Nanobody variants against the acyl-CoA thioester hydrolase YbgC

The surface this nanobody covers on YbgC, an acyl-CoA thioester hydrolase from Planctomycetota, includes helices and loops rich in polar and charged residues, and a strand carrying a run of valines. All structures and binding outcomes described here are computed predictions, and none comes from an experiment.

Target sequence: MLRQHSIEIRVRYDECDPMGFVHHSRFLQYFEMGRTELLRASGGNYREMEEAGQLVVVVRVDCRYRRPACYDDLLRLETEITGVTAGKIMHQYHLYRDQELLVQADVTLAVIDREGQIQRVPEFLRTAFSADQSP

Starting nanobody: QVQLVETGGGLVQPGGSLRLSCTASGYTEIAEEDNWVRQAPGKGLEWLSGINWDGKYTYYVDSVKGRFTISRDNAKNTLYLQMNSLQPDDTAVYFCARMYEIEEGVKEVYWGQGTQVTVSS

Residues are numbered sequentially along each chain, not by an antibody scheme. Each variant makes one replacement in the template, the best nanobody so far, and is compared with it. The first template is the starting design, which has no reliable placement on the target.

1. E33Q, in CDR1, leaves predicted binding about the same. The replacement removes a negative charge while keeping the side chain's size, but neither version settles convincingly on the target, so there are no contacts to compare. The template keeps E33.

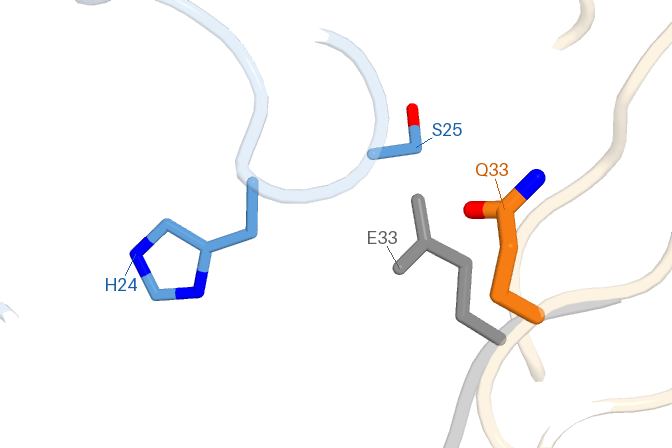
E33Q near target H24 and S25, with the old side chain in gray, the new one in orange and target residues in blue. These views use one predicted model apiece and draw its polar contacts as dashes; some don't hold up in repeat predictions, and the text doesn't count them.

2. W53R, in CDR2, is predicted to strengthen binding. With a flexible, charged side chain in place of a bulky aromatic one, the nanobody now takes up a defined position. R53 itself makes no lasting contact with the target, so direct interactions do not explain the gain. This variant becomes the template.

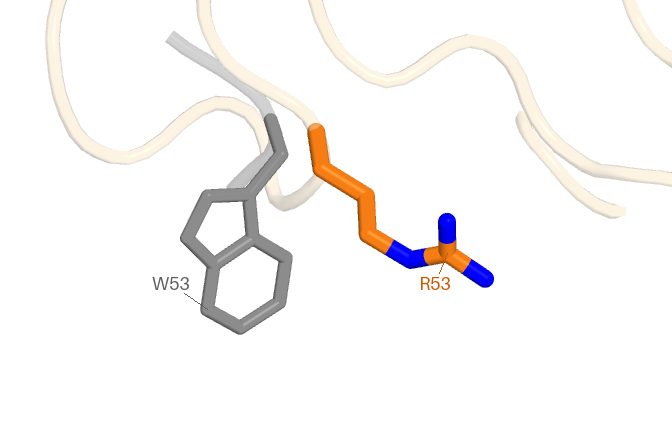
W53R, with no target residue near enough to be drawn.

3. K56S, also in CDR2, is predicted to boost binding greatly. Neither lysine nor serine engages the target consistently, and the changes appear elsewhere. Binder E33 gains a hydrogen bond and packing with target H24, while binder Y59 moves from target H23 to R26. A small, neutral residue may let the loop seat its neighbours better. S56 is carried forward.

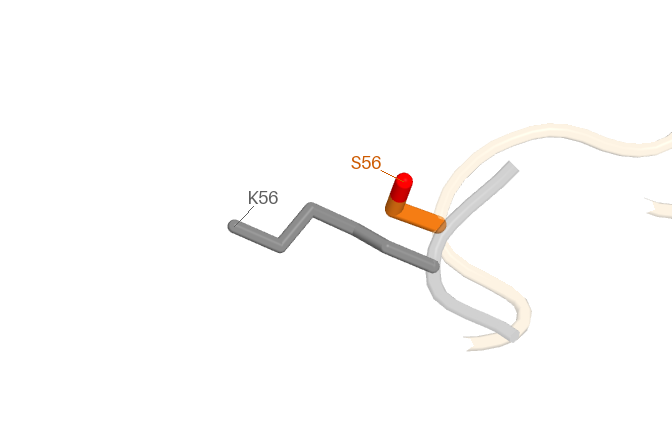
K56S, with no target residue within drawing range.

4. With G105F, in CDR3, the modelled interface improves. Glycine already forms a backbone hydrogen bond with C63 in the target's strand. Phenylalanine keeps it and adds packing against target R64, whose long side chain and flat guanidinium group suit an aromatic ring. Binder V106 also comes to rest on target R60. F105 joins R53 and S56 in the template.

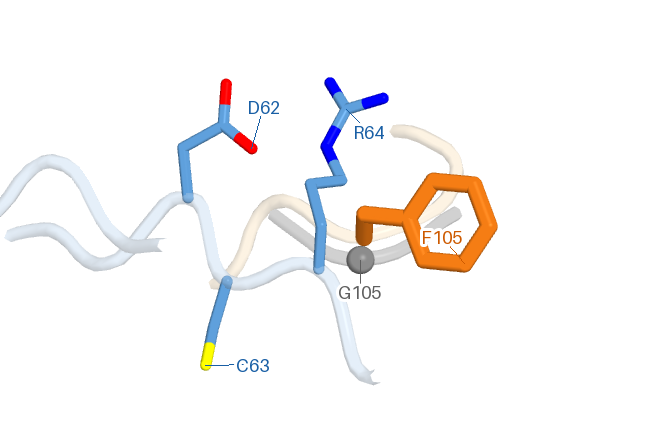
G105F beside target D62, C63 and R64.

5. Y57R, in CDR2, is predicted to weaken binding sharply. The tyrosine lies against target loop residues D17 and H23, whereas arginine only grazes target P18, despite a charge that could complement D17. The nanobody shifts, and its E33, W47 and Y59 lose their packing with target S25, L28 and R26, respectively. Y57 stays.

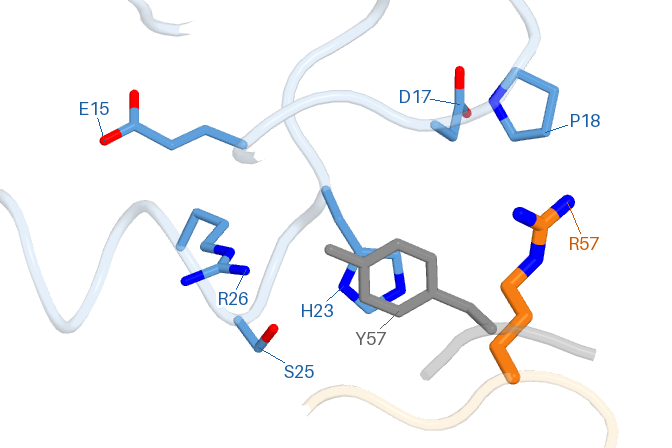
Y57R among target E15, D17, P18, H23, S25 and R26.

6. Y57L comes out far behind in the prediction. Leucine is hydrophobic but lacks the ring's reach and flat face, and it holds neither D17 nor H23 of the target. Binder Y59 leaves target R26 to pack and hydrogen-bond with H23. Binder E33 and W47 also stop packing against target H24 and L28, respectively. The template is unchanged.

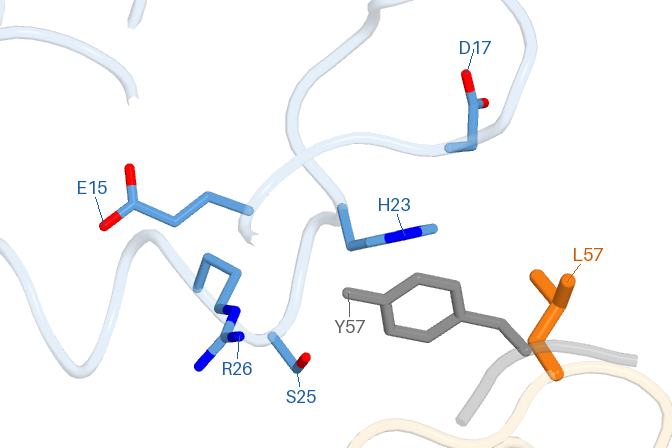
Y57L with target E15, D17, H23, S25 and R26.

7. The F105L variant, in CDR3, is predicted to bind more weakly. Leucine preserves both the backbone bond to target C63 and the packing against R64, so no lost contact accounts for the result. A broad ring may simply cover the arginine better than a smaller, branched side chain can. F105 is retained.

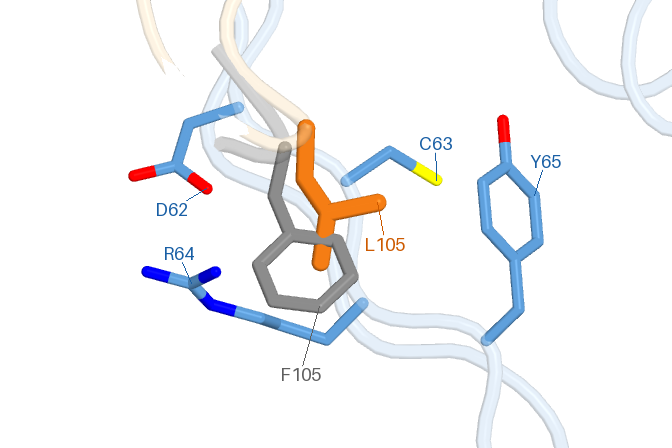
F105L next to target D62, C63, R64 and Y65.

8. With Y59G, in CDR2, the modelled interface deteriorates severely. Tyrosine rests against target R26 and hydrogen-bonds to Q29, both in a helix, while glycine has no side chain and scarcely reaches R26. Binder W47 moves from target L28 to R26, and the backbone of binder L45 gains a hydrogen bond to target E50. These new contacts apparently cannot compensate, and Y59 stays.

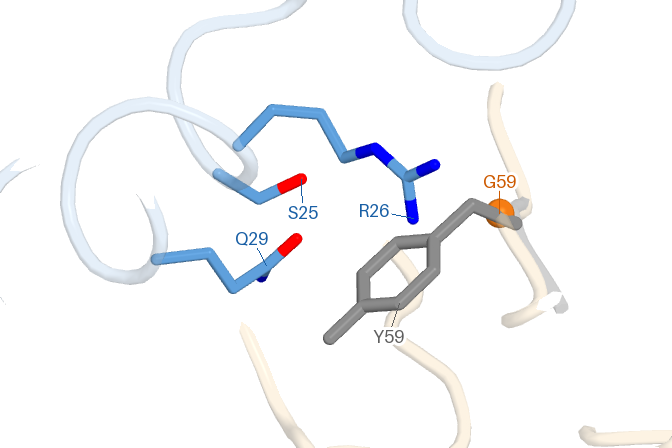
Y59G facing target S25, R26 and Q29.

9. Y59D is predicted to diminish binding greatly. Aspartate could in principle pair with target R26, but it only brushes that residue and makes no bond to Q29, probably because it is too short. Binder W47 loses target L28, and the salt bridge from binder K65 to target D14 breaks. The replacement is dropped.

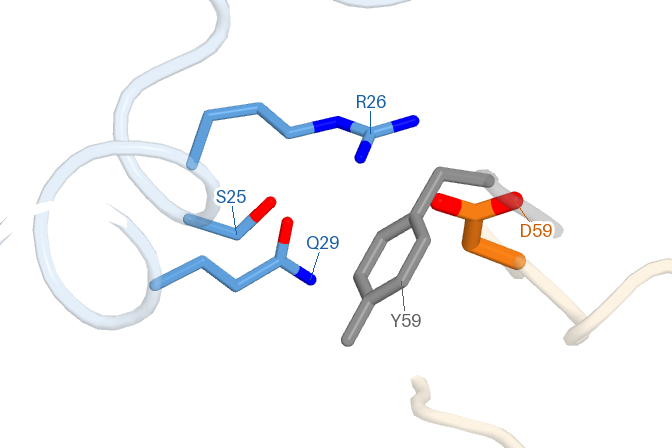
Y59D alongside target S25, R26 and Q29.

10. V109M, in CDR3, falls far behind the template in the prediction. Valine nestles against target V58 and V59 and shares a backbone hydrogen bond with V59. With methionine, the nanobody can no longer be placed reliably. Valine is compact and favors strand geometry, so a longer, flexible side chain may unsettle the pairing of the two backbones. V109 remains.

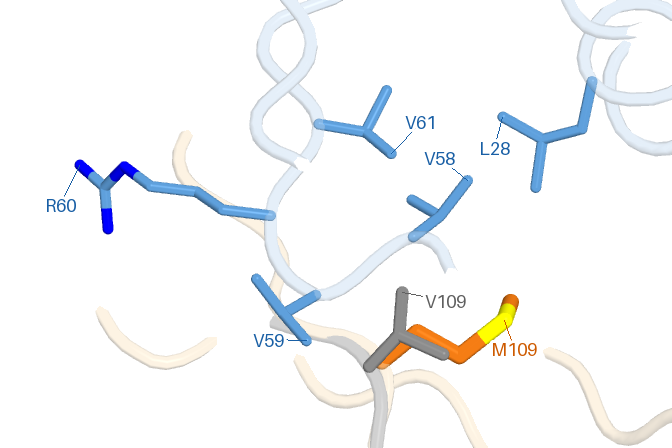
V109M laid onto the earlier design's pose, near target L28, V58, V59, R60 and V61.

11. The V109L variant is predicted to bind much more weakly. Leucine packs and forms its backbone bond at target C63, well along the strand from valine's place at V58 and V59. Taken with methionine, this suggests that hydrophobicity is not enough and that the site prefers valine's short, beta-branched shape. The template keeps valine.

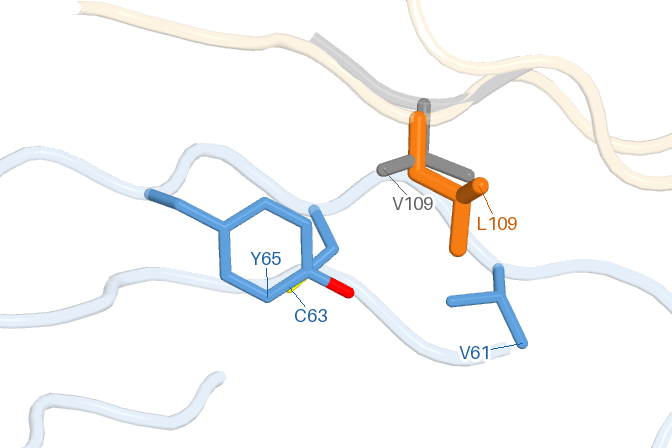
V109L with the old binder laid onto the new pose, near target V61, C63 and Y65.

12. K107Y, in CDR3, is predicted to weaken binding substantially. The backbone hydrogen bond with target V61 survives, and tyrosine adds packing there. Binder Y59 also gains packing with target Q29, while binder V106 loses target R60. These changes do not readily explain so large a decline, though lysine's charge or flexibility may matter. K107 is kept.

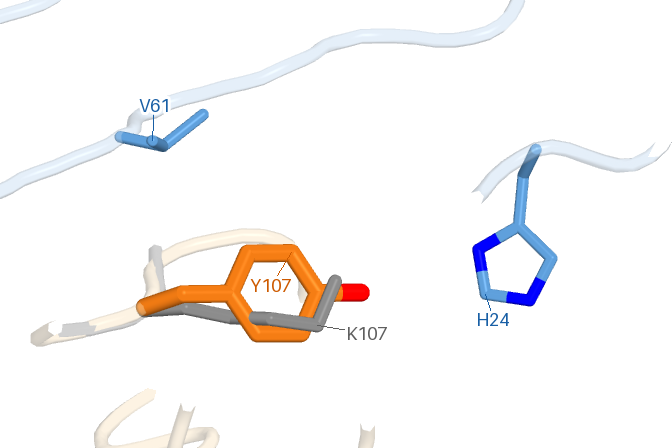
K107Y with target H24 and V61.

13. Y59R, in CDR2, makes the modelled interface deteriorate sharply. Arginine still lies against target R26, but it brings two positive charges together and lacks tyrosine's hydrogen bond to target Q29. Binder E33 loses both its bond and its packing with target H24, and binder W47 loses target L28. Repulsion probably adds to the cost of removing the ring. The template stands.

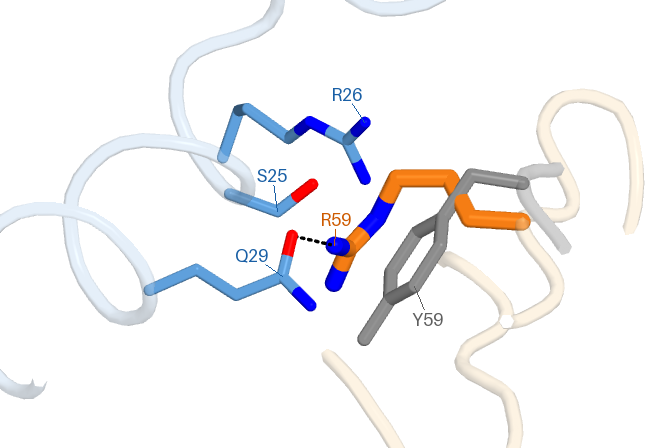
Y59R near target S25, R26 and Q29.

14. For Y59K, the prediction is much weaker binding. Lysine keeps neither of tyrosine's contacts with target R26 and Q29 and finds no stable substitute. Binder E33 no longer packs against target H24 or S25, nor binder W47 against target L28. Since glycine, an acid and both bases all fare poorly, the likely common cause is the missing ring and hydroxyl. Y59 is retained.

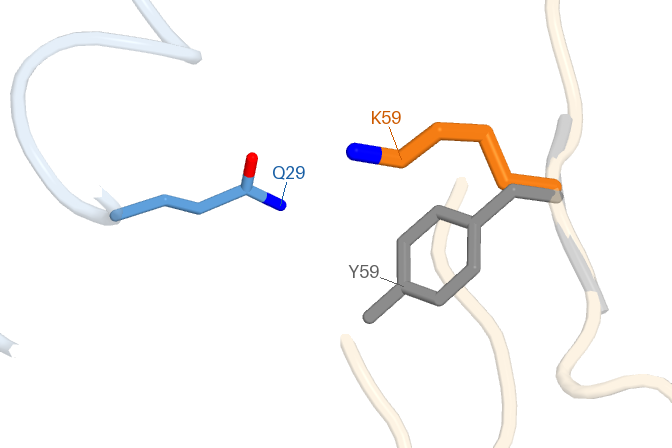
Y59K with the old binder laid onto the new pose, beside target Q29.

15. Y57H, in CDR2, is predicted to diminish binding by a wide margin. Histidine is aromatic, but smaller and more polar than tyrosine, and it does not maintain the packing with target D17 and H23. Binder E33 and W47 lose their respective packing with target H24 and L28, and binder Y59 loses its bond to target Q29. Tyrosine's full size may brace this whole region, and the template keeps it.

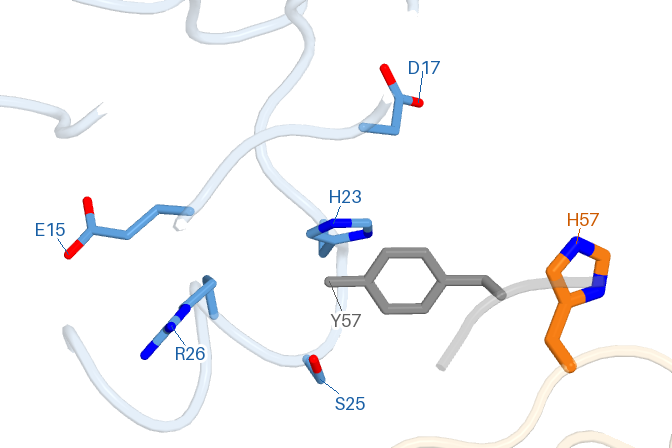
Y57H amid target E15, D17, H23, S25 and R26.

16. E33N, in CDR1, comes out far behind in the prediction. Glutamate hydrogen-bonds to target H24 and sits against H24 and S25, whereas the asparagine variant has no dependable position on the target. Shorter reach, lost charge or both could be responsible. E33Q cannot separate these explanations, because its template already lacked a defined placement. E33 stays.

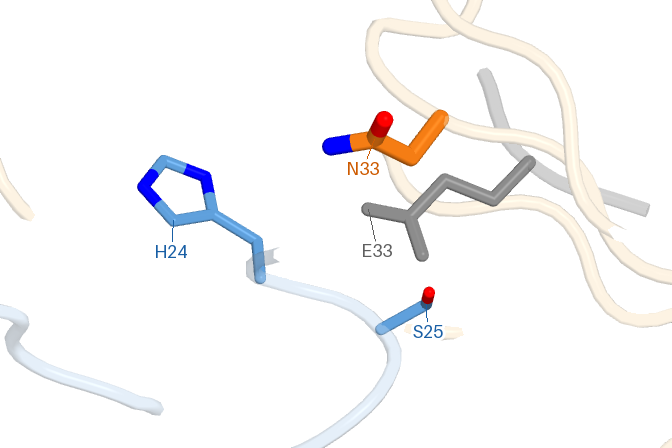
E33N beside target H24 and S25.

The best design overall is variant 4, which carries W53R, K56S and G105F. It has a confidently modelled interface and is predicted to bind far more tightly than the start.

Final nanobody: QVQLVETGGGLVQPGGSLRLSCTASGYTEIAEEDNWVRQAPGKGLEWLSGINRDGSYTYYVDSVKGRFTISRDNAKNTLYLQMNSLQPDDTAVYFCARMYEIEEFVKEVYWGQGTQVTVSS

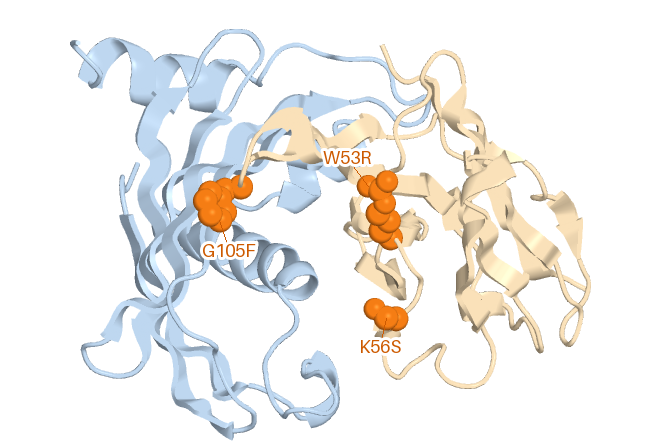
The whole final complex, with the target in pale blue, the binder in pale orange and side chains that differ from the start as orange spheres.

Along the target's strand, the predictions favor a CDR3 that pairs backbone to backbone, with binder F105, K107 and V109 bonded to target C63, V61 and V59, respectively. Position 105 does best with an aromatic ring against target R64, position 107 with lysine over tyrosine, and position 109 with compact valine over longer hydrophobic residues. Between them, binder V106 rests on target R60 and D62, and binder E108 forms a salt bridge with R60.

On the helices and loops, the predictions favor glutamate at binder position 33 against target H24 and S25, tyrosine at 57 against target D17 and H23, and tyrosine at 59 against target R26 and Q29. Arginine at binder position 53 and serine at 56 are preferred to tryptophan and lysine, although neither holds the target directly.

The framework completes the modelled interface, though these positions are not varied. Binder Q39, L45 and F95 gather around target L55, binder W111 meets target V57 and V58, and binder K65 pairs with target D14. Binder W47, along with M99 from CDR3, covers target L28.

The predictions argue against lengthening binder V109, exchanging E33 for a shorter neutral residue, or giving up either CDR2 tyrosine, even for a charge that looks complementary. Every replacement tried at 57 or 59 also costs binder W47 its contact with target L28, which suggests that these two rings help position the nanobody as a whole.